Designing a minibinder for a flavin reductase like domain-containing protein from Hyphomicrobiales

Target sequence: MRSRMNQQASPVAGRDIHVDAFKAVMRNVAGAVSVVTAAHDRRRAGLTATSLTALSADPPTVIVCVNRNASAWPTIEAAGHFAINVLAARHQSIADRFAGRGDFKGEARFDEGDWARLTTGAPTLDGALAVLDCQTEEAIERYSHTILIGRIKAIRHAQDEGALLYWRGLYGKLDESLQHGAGI

Starting binder sequence: MSAEEEAEEIIEELKREGKRFEVAYLAPDDDGNVEIDIYVYDGKSNFKSLKGYNLVEVFILRR

Backbone model:
Amino acid sequence: MRSRMNQQASPVAGRDIHVDAFKAVMRNVAGAVSVVTAAHDRRRAGLTATSLTALSADPPTVIVCVNRNASAWPTIEAAGHFAINVLAARHQSIADRFAGRGDFKGEARFDEGDWARLTTGAPTLDGALAVLDCQTEEAIERYSHTILIGRIKAIRHAQDEGALLYWRGLYGKLDESLQHGAGI
Amino acid sequence: MSAEEEAEEIIEELKREGKRFEVAYLAPDDDGNVEIDIYVYDGKSNFKSLKGYNLVEVFILRR
């Protein structure tokens, strides 16, 4: 009798919230759209992400989560650096390209946009709403993703442009129709 | 005048002139030197060339 290798359910899978319910709820969490980029061995790679979070101001440190199945992951892992390119409202086509629309991978993703470098050597998008040039401080594997902790080595930002958002599977824009906030 | 103060004066002038620009702040180097780079778009810049950017002025600031 031959033992069959099952795809074993997680030890707690039967006690978890149903995945479809979780995904449905997460669609309501609006996210600023970024492209996470790296360069290694003369190759550039990047992917679209909405998981940028500030961790600390002192020292300046951020978090982003990257799916290890992404084609960009091997380059990001090997590089020991990454940039987070926070997209302006006009950058939807770049967001789509780095999310895999049109089946562009690797260097071909960089054919759109003007790309430079700041300190770490990670590709940085000219005209982005903000650029965070990071040295990888720690990489923590969890499930399908790696949590990257990035120490900021340089930043670049543009004047008051609208932000590109992702909400309910659609791109949106945040611009000058905003209410003045509690900047307290 | 500190690097930050010098950069602020230039930024204010660019705003008054209605120029499009970006500012990069680099972490101090091992000697504590600060670099602030200001990228000014000179009306003729061509985003479709897209293999570089149009620099008008770059500051290399040292302590």

All structures and effects on binding described here are a prediction model's plausible estimates, and none has been measured.

1. What does S49N do to the starting design? Ser49 sits in a binder loop and makes no lasting contact with the target. The variant ranks worse, and the model can no longer place it on the target with confidence. The contacts do not explain why. The starting design remains the current lead.

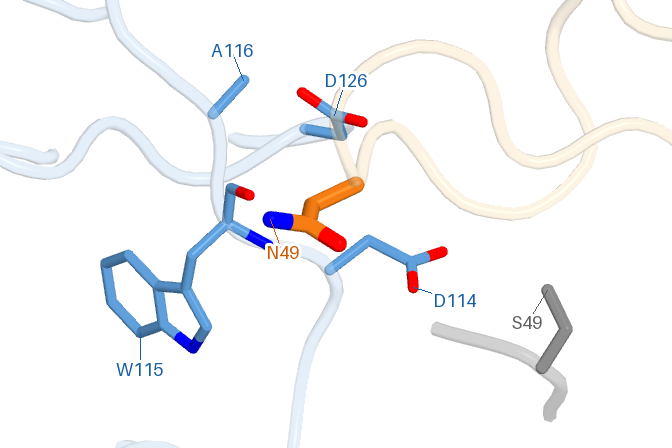
S49N is shown near target Asp114 and Asp126, with the variant laid onto the earlier pose, the old side chain in gray, the new one in orange and target residues in blue. Each close-up shows one of several predicted models, with close polar atoms joined by dashes; the description keeps to bonds found in a majority of the models.

2. How does the binder respond to K15A? Lys15, in its first helix, only grazes target Gln159. The calculation disfavors the mutation and finds no reliable binding arrangement. So faint a contact hardly accounts for that, though the starting interface may simply be easy to upset. Lys15 stays.

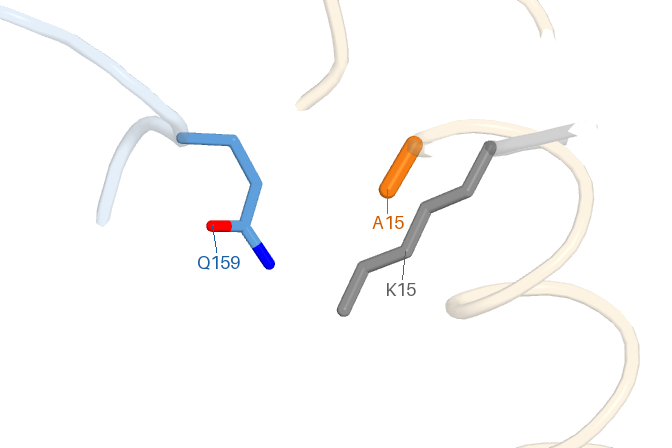
K15A is shown with target Gln159.

3. What comes of R20N+E22R+Y39W? On the binder's first strand, Arg20 forms a salt bridge with target Glu161 and lies near the like-charged Arg90. Binder Glu22 forms a salt bridge with target Arg156, hydrogen-bonds to the Gly127 backbone and rests against residues 156 to 158. Tyr39, on the binder's second strand, also touches Arg156. The combination ranks worse and is dropped, its placement uncertain. An arginine facing Arg156 could turn attraction into repulsion, but the three mutations cannot be judged separately.

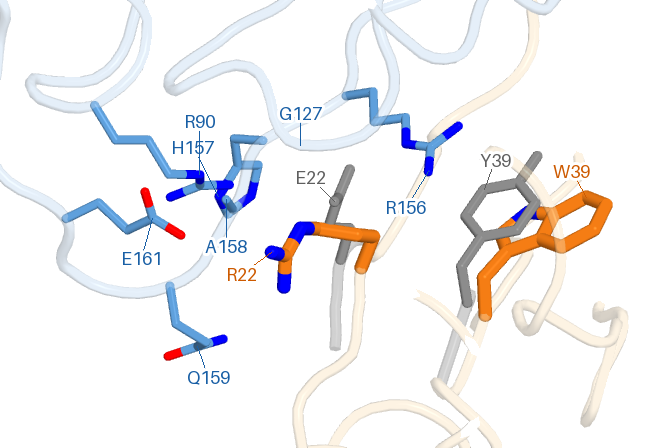
E22R and Y39W are shown near target Gly127, Arg156 and Ala158, with the variant laid onto the earlier pose.

4. What happens with F21W+K44S? Phe21, on the binder's first strand, lies against target Gln159, while Lys44 is a loop residue with no regular target contact. The pair is predicted to strengthen binding and becomes the current lead. The binder shifts, and Trp21 touches both His157 and Gln159, with hydrogen bonding to the latter that includes a backbone-to-backbone link. Binder Arg20 now reaches Gln159, Val23 meets His157, and Tyr41 hydrogen-bonds to Arg156. Ser44 stays clear of the target, so the broader tryptophan ring is the likelier cause, although neither mutation is tested alone.

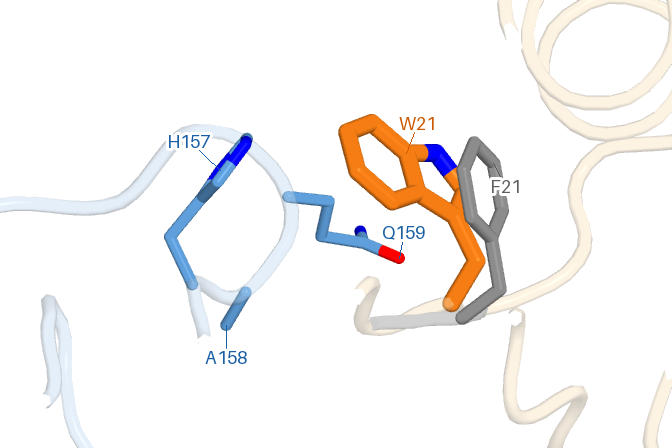
F21W is shown with target His157, Ala158 and Gln159.

5. How does E22K+Y39F compare with the current lead? Binder Glu22 still has its salt bridge to target Arg156, its hydrogen bond to Gly127 and contact with Ala158, and binder Tyr39 leans on Arg156. The calculation strongly disfavors the pair, which yields no dependable model of the complex and is discarded. As in trial 3, a positive charge at position 22 may be repelled by Arg156. Both trials also replace Tyr39, however, so that residue could matter too.

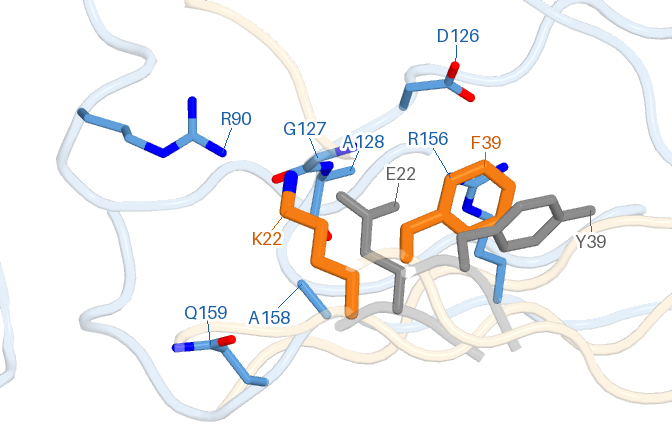
E22K and Y39F are shown near target Asp126, Gly127 and Arg156, with the variant laid onto the earlier pose.

6. What is the effect of R20K+A27M? Binder Arg20 touches target Gln159, pairs with Glu161 and sits close to Arg90. Ala27, in the loop just past the binder's first strand, nestles against target Lys153 and shares a backbone hydrogen bond with it. This variant ranks worse, with no convincing docking, and the current lead stands. Lysine preserves the charge at position 20, so the long methionine may be crowding the end of the strand pairing, but that is only a guess.

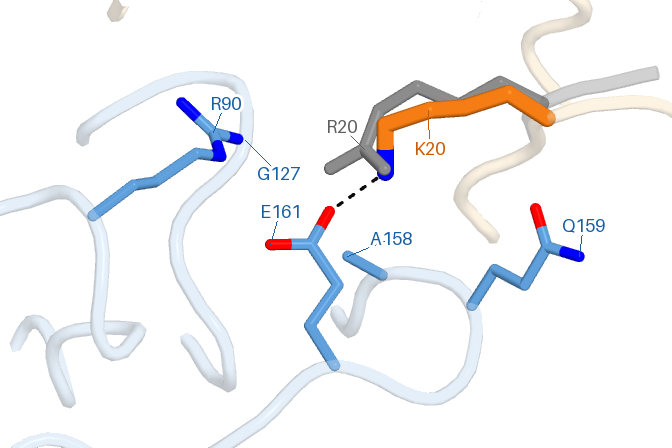
R20K is shown with target Arg90, Gln159 and Glu161.

7. What does L26Y change? Leu26, on the binder's first strand, contacts only target Ala154. The mutation is favored by the calculation and joins the current lead. Tyr26 keeps Ala154 and also reaches Leu118 in a target loop, so its longer aromatic side chain probably covers nonpolar surface that leucine misses. Elsewhere, binder Glu22 now lies near the like-charged target Asp126.

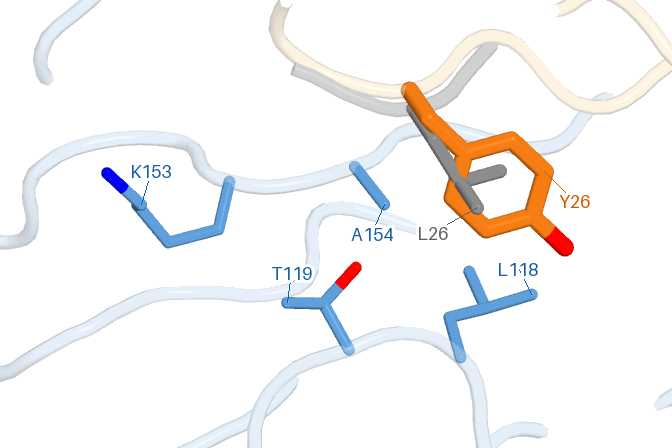
L26Y is shown with target Leu118 and Ala154.

8. Does E22Q make a difference? Binder Glu22 lies between opposite target charges, Arg156 and Asp126, while touching Ala158 and hydrogen-bonding to the Gly127 backbone. The ranking is essentially unchanged, so the current lead keeps glutamate. Gln22 retains the Gly127 bond and rests against Asp126, Arg156 and Ala158, while binder Tyr39 and Tyr41 lose touch with Arg156. Giving up the salt bridge may be roughly offset by relief from the repulsion with Asp126.

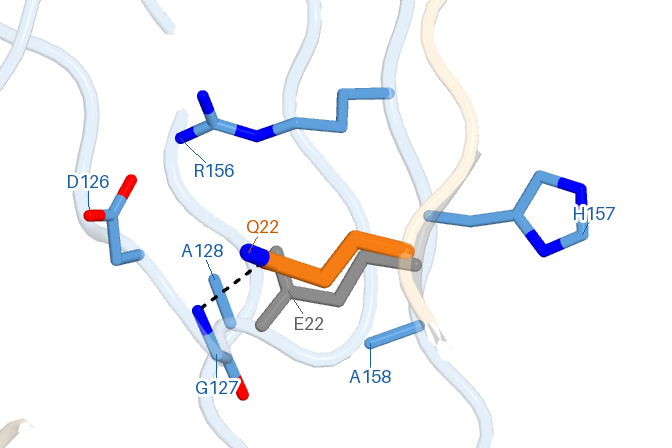
E22Q is shown with target Asp126, Gly127, Arg156 and Ala158.

9. What follows from E22Q+V23A+K51S? Binder Glu22 has the contacts just described, Val23 meets target His157 and pairs with its backbone, and Lys51, in a binder loop, forms a salt bridge with target Asp114. Together the mutations rank better, and all three are carried forward. Gln22 hydrogen-bonds to Gly127 and Arg156, Ala23 keeps just the backbone pairing, and Ser51 hydrogen-bonds to Asp114, partly through backbone atoms. Binder Lys15 gains a salt bridge to Asp160, Trp21 reaches Ala158 and Tyr25 reaches His157, while Tyr39 and Tyr41 again leave Arg156. Since E22Q alone is neutral, the gain presumably needs one or both of the smaller side chains, which may let the surfaces settle closer.

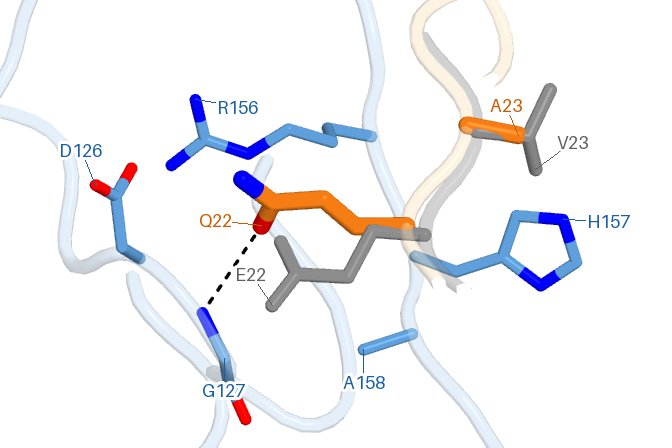
E22Q and V23A are shown with target Gly127, Arg156 and His157.

10. How does Q22L+Y26W+F47D fare? Binder Gln22 hydrogen-bonds to target Gly127 and Arg156, Tyr26 covers Leu118 and Ala154, and Phe47, in a binder loop, lies against Arg90. The set ranks far worse and is rejected, with the model unsure where the binder belongs. Leucine cannot supply glutamine's side-chain hydrogen bonds, tryptophan may be too bulky for its site, and aspartate removes an aromatic contact. Any of these could be responsible.

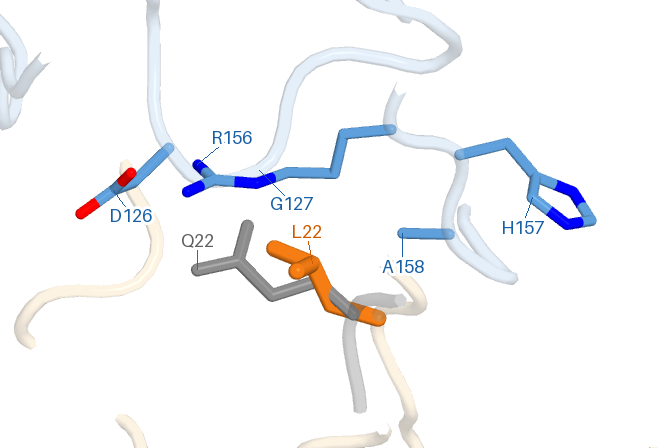
Q22L is shown with target Asp126, Gly127 and Arg156.

11. What does L50I+G52P do in the binder's loop? Leu50 touches target Asp126 and makes a backbone hydrogen bond with Asp114, while Gly52 has no persistent partner. The calculation favors the pair, which becomes part of the current lead. Ile50 lies against Asp126 and Gly127 without the Asp114 bond, and Pro52 now touches Asp114. The Lys15 salt bridge, the Tyr25 contact with His157 and a hydrogen bond from binder Ser49 to Asp114 all disappear. A branched residue and a proline may stiffen the loop in a shape that suits the target, though their separate shares are unknown.

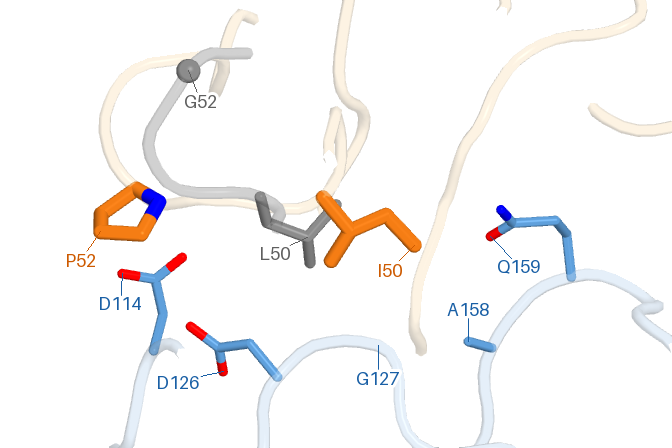
L50I and G52P are shown with target Asp114, Asp126 and Gly127.

12. What is the result of R20Y? Binder Arg20 touches target Gln159 and forms a salt bridge with Glu161. Predicted binding is about the same, and arginine is retained. Tyr20 keeps the Gln159 contact without the salt bridge, which suggests that this charge pair contributes little here.

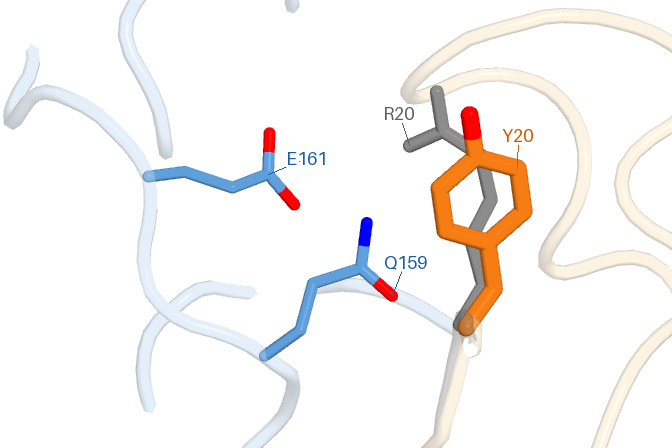
R20Y is shown with target Gln159 and Glu161.

13. Does Y53R matter? Tyr53 is a binder loop residue that has no consistent contact with the target. The variant ranks better and takes over as the current lead. Arg53 has no steady partner either, although a hydrogen bond from binder Ser51 to target Asp114 is gained. Added positive charge near that acidic residue, or a small adjustment of the loop, might help, but the contacts leave the cause unsettled.

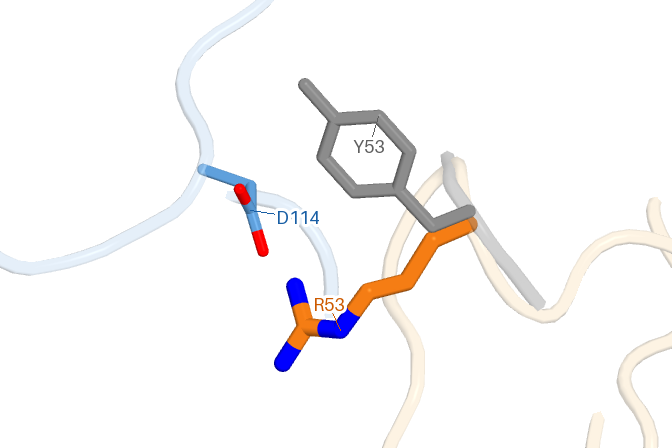
Y53R is shown with target Asp114.

14. What happens with Q22M? Binder Gln22 now hydrogen-bonds to target Asp126, Arg156 and the Gly127 backbone, and also touches Ala158. The mutation is predicted to weaken binding, so glutamine stays. Met22 fills the space against Asp126, Arg156 and Ala158 but makes none of those hydrogen bonds, and the link from Ser51 to Asp114 is lost as well. With no other mutation involved, this is the clearest sign that the site favors a polar group.

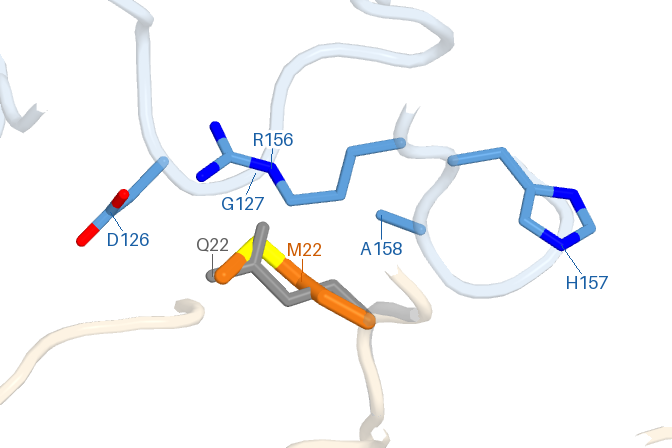
Q22M is shown with target Asp126, Gly127 and Arg156.

15. How does Y25F+P52Q compare? Tyr25, on the binder's first strand, rests against target Ile155 and pairs with its backbone, while binder Pro52 touches Asp114. The calculation disfavors the pair, and the current lead is kept. Phe25 preserves both Ile155 interactions and adds His157, whereas Gln52 makes no stable contact. Losing proline's contact and rigidity seems the likelier cause, though a role for the tyrosine hydroxyl cannot be excluded.

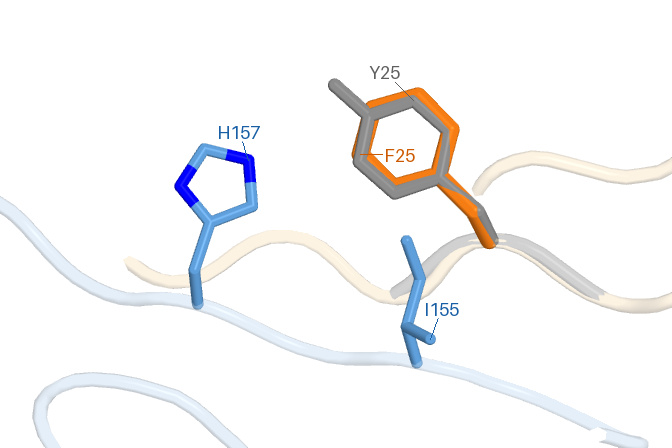
Y25F is shown with target Ile155 and His157.

The best design overall comes from trial 13 and carries F21W+E22Q+V23A+L26Y+K44S+L50I+K51S+G52P+Y53R. It ranks far better than the start, and its interface is predicted with confidence.

Final binder sequence: MSAEEEAEEIIEELKREGKRWQAAYYAPDDDGNVEIDIYVYDGSSNFKSISPRNLVEVFILRR

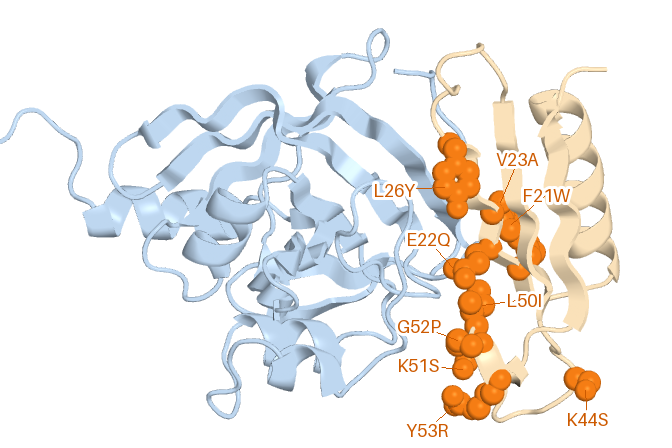
The whole final complex is shown with the target in pale blue, the binder in pale orange and the side chains that differ from the start as orange spheres.

For this target, the predictions favor a binder strand that pairs along residues 153 to 159, with backbone hydrogen bonds from binder positions 21, 23, 25 and 27 to Gln159, His157, Ile155 and Lys153. They favor aromatic side chains near both ends, with Trp21 over target residues 157 to 159 and Tyr26 across Leu118 and Ala154. Between them, position 22 suits glutamine or glutamate, which can hydrogen-bond among Gly127 and Arg156, and alanine suffices at 23. Position 20 accepts arginine or tyrosine against Gln159. A second patch comes from binder Ile50, Ser51 and Pro52, a compact and probably stiff loop against target Asp114, Asp126 and Gly127, with arginine preferred to tyrosine at 53.

The predictions argue against a nonpolar side chain at binder position 22. On the weaker evidence of combined mutations, they also discourage a positive charge there, bulkier residues at 26 and 27, and replacing Tyr39, Phe47 or Pro52. Positions with little or no contact call for care too, since S49N and K15A each rank worse in the starting design.